The target was a putative Se/S carrier protein-like domain-containing protein from Bacillota, and the sequence used may represent a single domain of it.

Target sequence: MREKKLWLIITFHTTTAAMAMEAMCAAKNLPGRLIPVPREITAGCGMSWRAPVESREKLVSAAAEAGIAVDGTYELML

Its site spanned helix, strand and loop residues, and its partner was a helical minibinder of 92 residues.

Starting design: DEEYFEELAETFSPEQAGAFVFQHALLRLARERRSLRRAERFVRRLRREGRLVPFAEFERYYLRQRAAFPDKRAFEEALAALREFRRFYESR

Computed backbone of the complex, before any changes:
Amino acid sequence: MREKKLWLIITFHTTTAAMAMEAMCAAKNLPGRLIPVPREITAGCGMSWRAPVESREKLVSAAAEAGIAVDGTYELML
Amino acid sequence: DEEYFEELAETFSPEQAGAFVFQHALLRLARERRSLRRAERFVRRLRREGRLVPFAEFERYYLRQRAAFPDKRAFEEALAALREFRRFYESR
Repeated sequence: MREKKLWLIITFHTTTAAMAMEAMCAAKNLPGRLIPVPREITAGCGMSWRAPVESREKLVSAAAEAGIAVDGTYELML
Repeated sequence: DEEYFEELAETFSPEQAGAFVFQHALLRLARERRSLRRAERFVRRLRREGRLVPFAEFERYYLRQRAAFPDKRAFEEALAALREFRRFYESR
């Protein structure tokens, strides 16, 4: 049985942006993983980045520096 | 990886988790051949466990994503890769 936790969810307009996020995070050893977009969120593509809420500032800054177009950010119990 | 799949299946559904794992692996196909081999091992395990969803469900999932995403090239590449993978999915 898995206990629900509060997670940061970052959404993207395109699958290209979502895949770029994954590549950038792997290269910089940044936290998170791609997941399906939770049903609570209306998003532009079916992929989102799930990460610890503590990493919000680091991830948003890194995405902006890398030119990755983020659609939105959310905090959800998953 | 196995823990990751189980987490997704609990959060969403086994069908959505499976479709997502295949979509992700296929989108990485052009960049990394190991992703295709991982997808093949994953299908083999699900088939063994009796949890394999029909290919039509995966295809419908990807087609629904087309309407939501303006990035046409990436969508078409993933769909083409999915259709190439179909022979393995249905024949093996």

Target L34, I35, P36 and M47 formed a nonpolar patch on the strands, while target T15, T16, M19 and E22 made up the helical part of the site. Target R2, R33 and R50 presented positive charge to the binder's first helix. All structures and binding effects described here were computed, not measured. Below, residues belong to the binder unless marked as the target's.

The first variant combined E7Q and F12W. In the first helix, E7 had touched target R2 and formed a salt bridge with target R50, while F12, in the following loop, had rested on target I35 and P36. The pair was predicted to make a looser binder than the starting design. No reliable arrangement of the complex emerged, so the lost charge and the bulkier ring both remained possible causes.

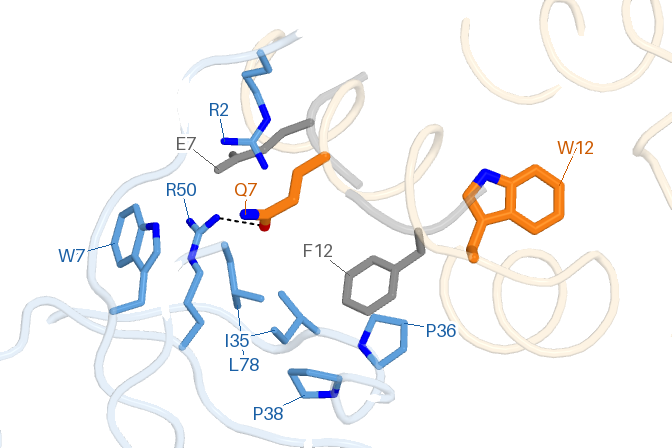
F12W and E7Q are shown near target R2, I35, P36 and R50, with old side chains in gray, new ones in orange and target residues in blue. Each close-up shows one of several predicted models, with close polar atoms joined by dashes; the discussion ignores those that don't recur across predictions.

F12Q alone replaced the ring lying against target I35 and P36 with a polar amide. Predicted binding was diminished, and the starting design was retained. The variant could not be placed with confidence, but glutamine was plausibly a poor cover for this nonpolar surface.

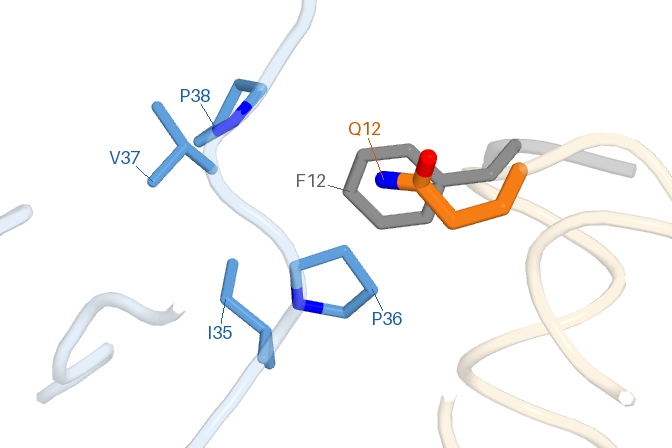
F12Q is shown with target I35, P36, V37 and P38.

T11N and L29R were evaluated together. T11, in the first helix, had leaned on target L78, whereas L29, in the second, had no lasting target contact. The computed call was favorable, and both were carried forward. N11 only grazed target L78, and R29 found no steady partner. Elsewhere, Q16 gained a hydrogen bond to the backbone of target V37 and A67 met target C45, although D1 lost its salt bridge to target R33. The benefit may have come from a resettling of the interface, attributable to neither substitution alone.

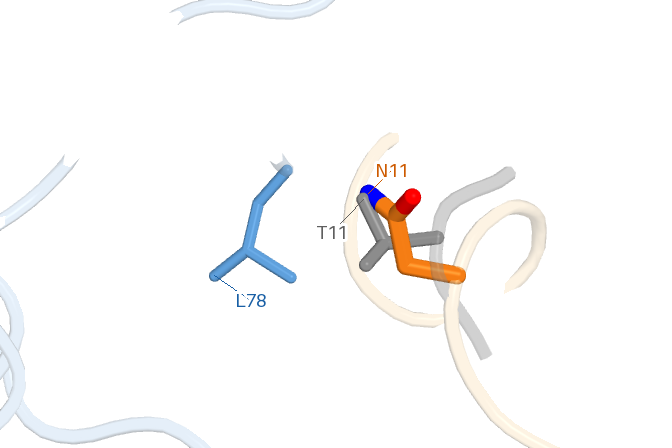
T11N is shown beside target L78.

The next variant carried E7R, Q23N and Q65M. E7 had paired with target R50, Q23 in the second helix had touched target M47, and Q65 in the fourth had brushed target G46. The complex was predicted to be far looser than with the best design so far. Its geometry was unresolved. Putting a positive charge opposite target R50 was a reasonable suspect, though the other substitutions may have contributed.

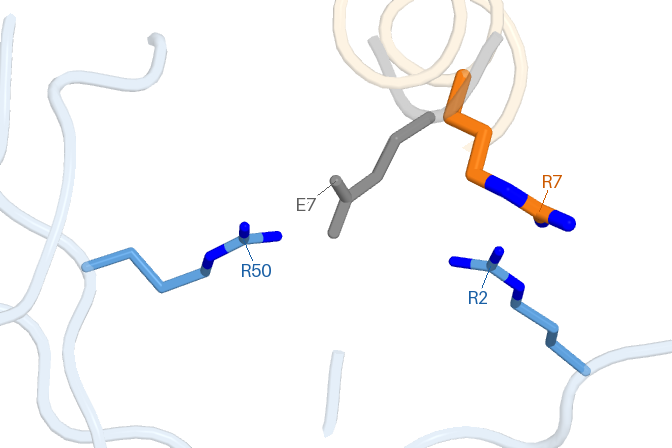
E7R is shown with target R2 and R50.

E6R reversed the charge of a first-helix residue that had formed a salt bridge with target R2. It was predicted to make a tighter binder and was kept. R6 now lay close to that same arginine, an arrangement that would ordinarily be repulsive. The contacts did not explain the gain.

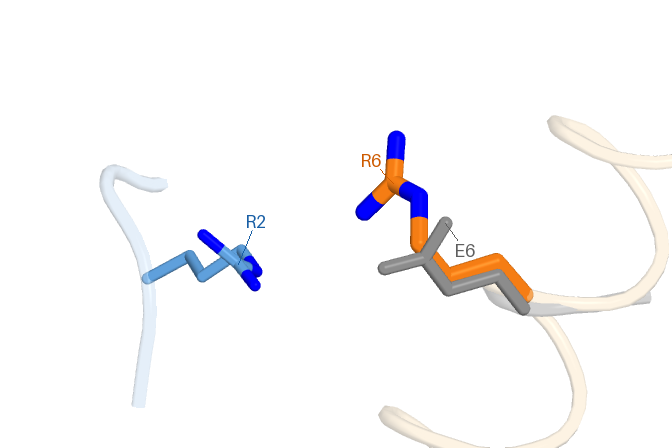
E6R is shown beside target R2.

R31I altered a loop residue that had lain against target M19. Modelled binding was greatly diminished. I31 held no steady contact with the target, and a new salt bridge between R28 and target E22 evidently did not compensate. Arginine's long, flexible chain may have reached the methionine where the shorter, branched isoleucine could not.

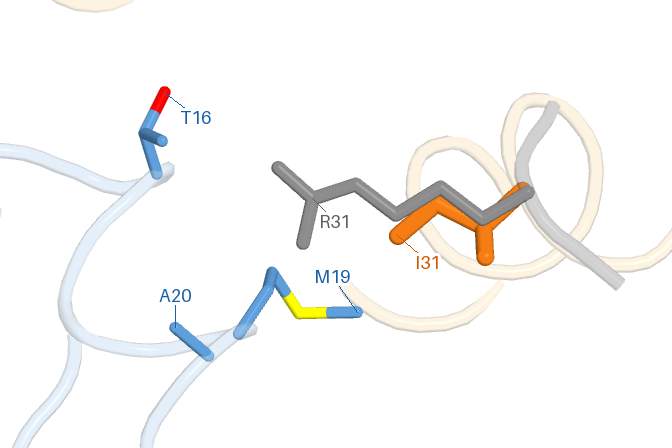
R31I is shown with target T16, M19 and A20.

Q16N shortened a second-helix side chain that had touched target P36 and hydrogen-bonded to the backbone of target V37. The prediction was strongly unfavorable, and no dependable binding geometry was found. Because asparagine retains the amide with one methylene fewer, insufficient reach was a likely cause, perhaps together with its weaker tendency to form helix.

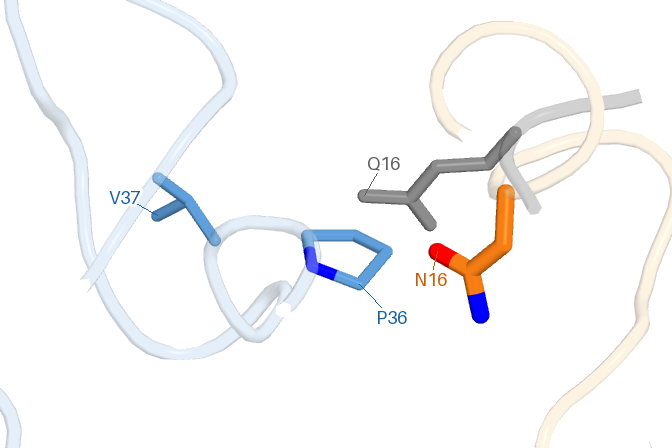
Q16N is shown near target P36 and V37, with the variant laid onto the earlier design's pose.

Q16E changed the same glutamine, the neighbor of target P36 and V37, into an acid of equal length. The modelled complex was tighter, and this variant became the best design so far. E16 exchanged the earlier contacts for a salt bridge with target R39, while R28 engaged target M19 and E22. The backbone hydrogen bond thus appeared dispensable. Taken with the asparagine result, this suggested that length mattered more than the amide, and that negative charge suited the nearby arginine.

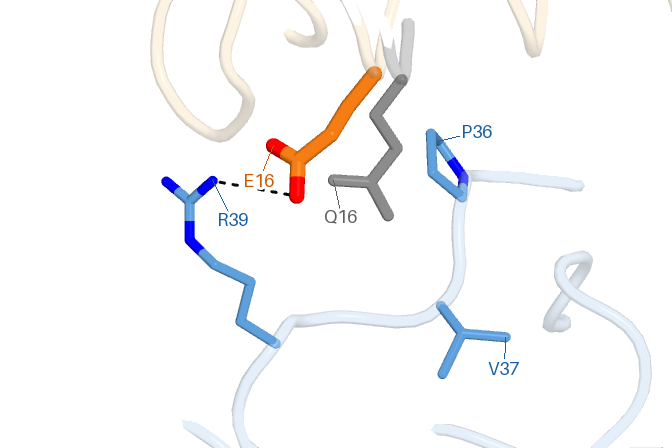
Q16E is shown with target P36, V37 and R39.

E7M, L27K and L36A came together. E7 had been paired with target R50, L27 in the second helix had covered target M19 and M47, and L36 in the third had touched target T16. The set was predicted to loosen binding. M7 lay against target R2, I35 and R50, with E3 taking over the salt bridge. K27 hydrogen-bonded to target T15 but left target M47, and A36 lost touch with the target. Reduced nonpolar coverage may have outweighed the new contacts, although the individual effects could not be separated.

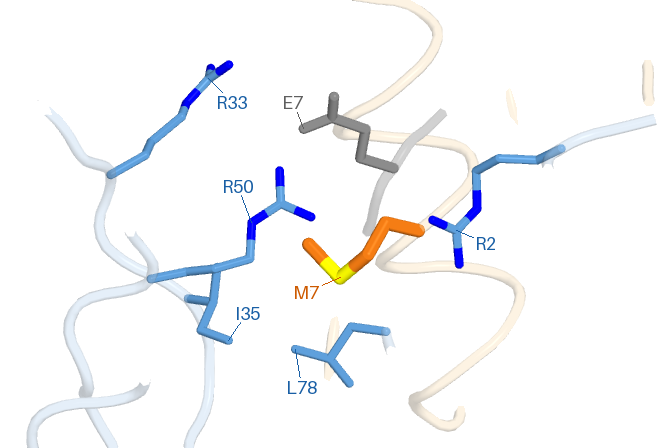
E7M is shown with target R2, R33, I35, R50 and L78.

A68D and A80D placed acids in the fourth and fifth helices, where neither alanine had made a persistent target contact. Computed binding was essentially unaffected, and the substitutions were not kept. Neither aspartate engaged the target, which probably explained the indifference to added charge.

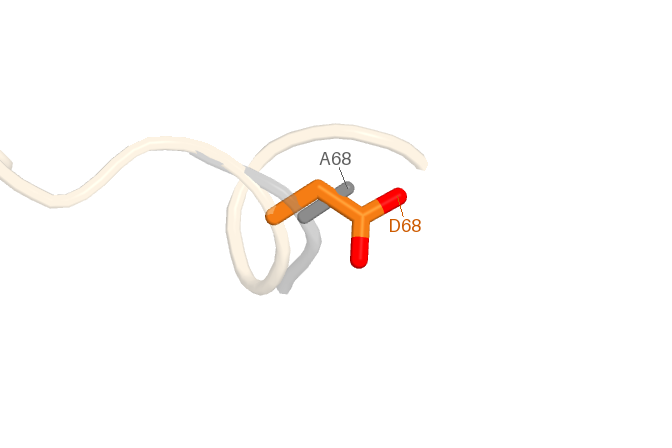
A68D is shown with no target residue close enough to be drawn.

E40Q removed the charge from a third-helix residue that had nestled against target T15 and T16, hydrogen-bonding to both and to the backbone of the former. The predicted effect was neutral, and E40 stayed. Q40 preserved the bonds to both threonine side chains, though not the one to the backbone. Hydroxyl groups can pair with either an amide or a carboxylate, so hydrogen bonding here seemed not to require charge.

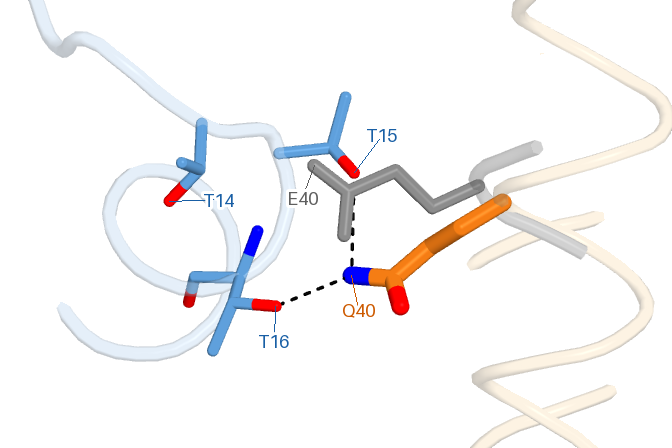
E40Q is shown with target T14, T15 and T16.

Another variant joined E10D, E32D and R51S. E10, in the first helix, had formed a salt bridge with target R2, while the loop residues E32 and R51 had no regular partner on the target. The complex was predicted to be tighter, and all three were adopted. D10 touched target R2 without the salt bridge, and D32 and S51 remained unengaged. E7, L8 and E16 gained packing against target R50, I35 and P36, respectively, while E16 gave up its bridge to target R39. A closer fit along the strands may have helped, but no single substitution could be credited.

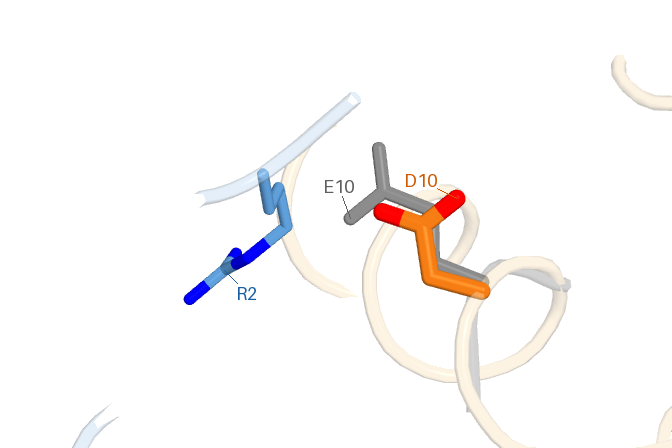
E10D is shown beside target R2.

Y4E, E7W and F20W all faced the target's strands. Y4, in the first helix, had rested on target R33 and hydrogen-bonded to the backbone of target L34. E7 had paired with target R50, and F20, in the second helix, had covered target L34, I35, P36 and M47. Together the substitutions were expected to make a looser binder. W20 kept the same partners, E4 formed a salt bridge with target R33, and W7 moved to target I35 and L78. Losing the tyrosine's hydrogen bond or the bridge to target R50 may have been costly, as may the packing lost by L8, N11 and F12.

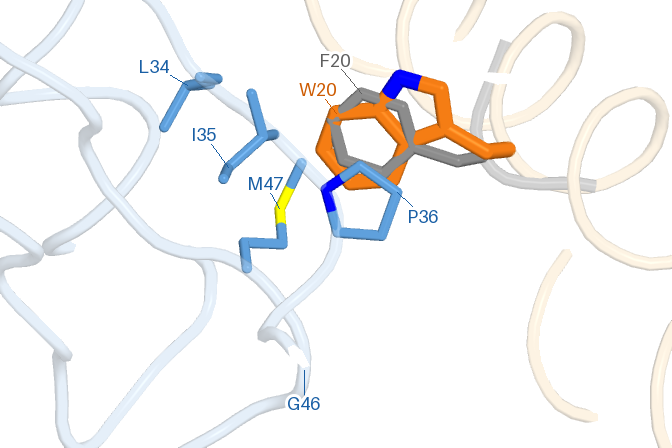
F20W is shown with target L34, I35, P36, G46 and M47.

L8W enlarged a first-helix residue seated on target I35 and P36. Predicted binding was sharply diminished. W8 touched the same residues, but Y4 lost its hydrogen bond to the backbone of target L34, and E7 and E16 lost their packing against target R50 and P36. The large indole probably acted as a wedge, disturbing neighbors that leucine had accommodated.

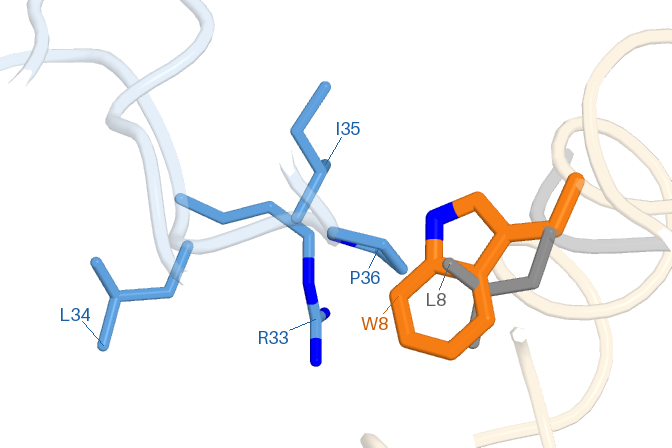
L8W is shown with target R33, L34, I35 and P36.

N11L and F12D were evaluated as a pair. N11 had contacted target L78, and F12 had lain across target P36 and P38. The computed call was unfavorable. L11 reached target I35 as well as target L78, whereas D12 abandoned the prolines for a salt bridge with target R39. As with F12Q, a polar group may have been a poor exchange for the ring, although a contribution from N11L could not be excluded.

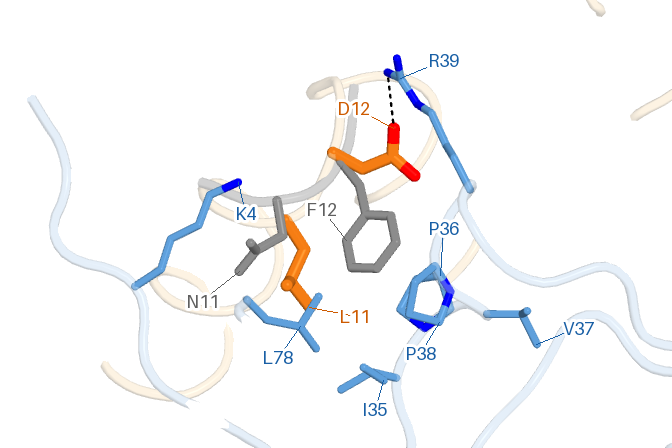
F12D and N11L are shown with target I35, P36, P38, R39 and L78.

E16I, F20M and H24Q changed the second helix. E16 had touched target P36, F20 had covered the nonpolar patch, and H24 had lain against target M19, E22 and M47 while hydrogen-bonding to the glutamate. The modelled complex was far looser than with the best design so far. I16 and M20 kept their predecessors' partners, whereas Q24 retained only the hydrogen bond. Flexible chains may have filled the interface less well than flat rings, but the loss of the acid at position 16 could also have mattered.

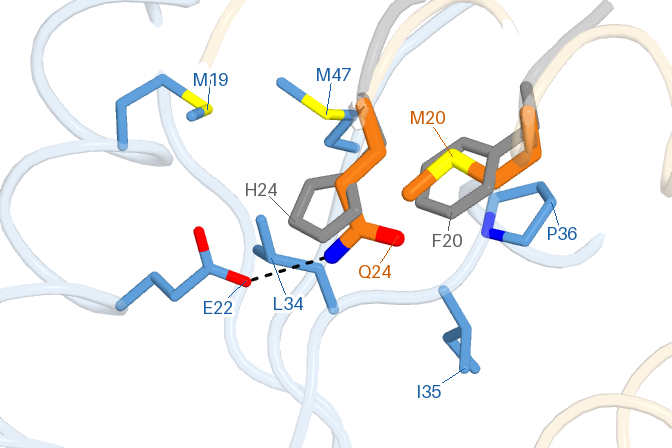
F20M and H24Q are shown with target M19, E22, L34, I35, P36 and M47.

The best design overall carried E6R, E10D, T11N, Q16E, L29R, E32D and R51S. It was predicted to bind far better than the starting design, through a confidently modelled interface.

Final design: DEEYFRELADNFSPEEAGAFVFQHALLRRARDRRSLRRAERFVRRLRREGSLVPFAEFERYYLRQRAAFPDKRAFEEALAALREFRRFYESR

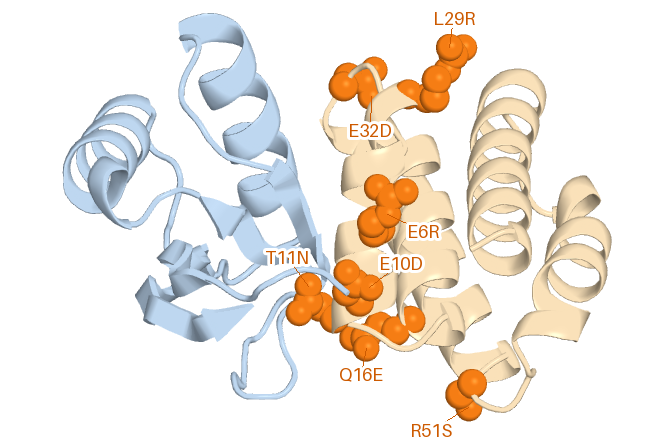
The final complex is shown with the target in pale blue, the binder in pale orange and the side chains that differ from the start as orange spheres.

For this target, the predictions favored a closely fitted nonpolar center: leucine at binder position 8 on target I35 and P36, phenylalanine at 12 across target P36 and P38, and phenylalanine at 20 over the strand patch. H24 and L27 extended that cover to target M19 and M47. Around the center, the favored design paired Y4 with the backbone of target L34, E7 with target R50, and H24 and R28 with target E22. Support for positions 4, 7, 20, 24 and 27 came only from combined substitutions, and R28 was never varied.

The predictions also favored a long polar side chain at position 16, preferably glutamate, and accepted either an acid or an amide at 40. Salt bridges from positions 6 and 10 to target R2 were dispensable. The changes to avoid were tryptophan's bulk at 8, a polar residue at 12, shortening to asparagine at 16 and isoleucine in place of arginine at 31. Across these variants, preserving the fit over the nonpolar patch appeared a better guide to predicted binding than adding charge pairs.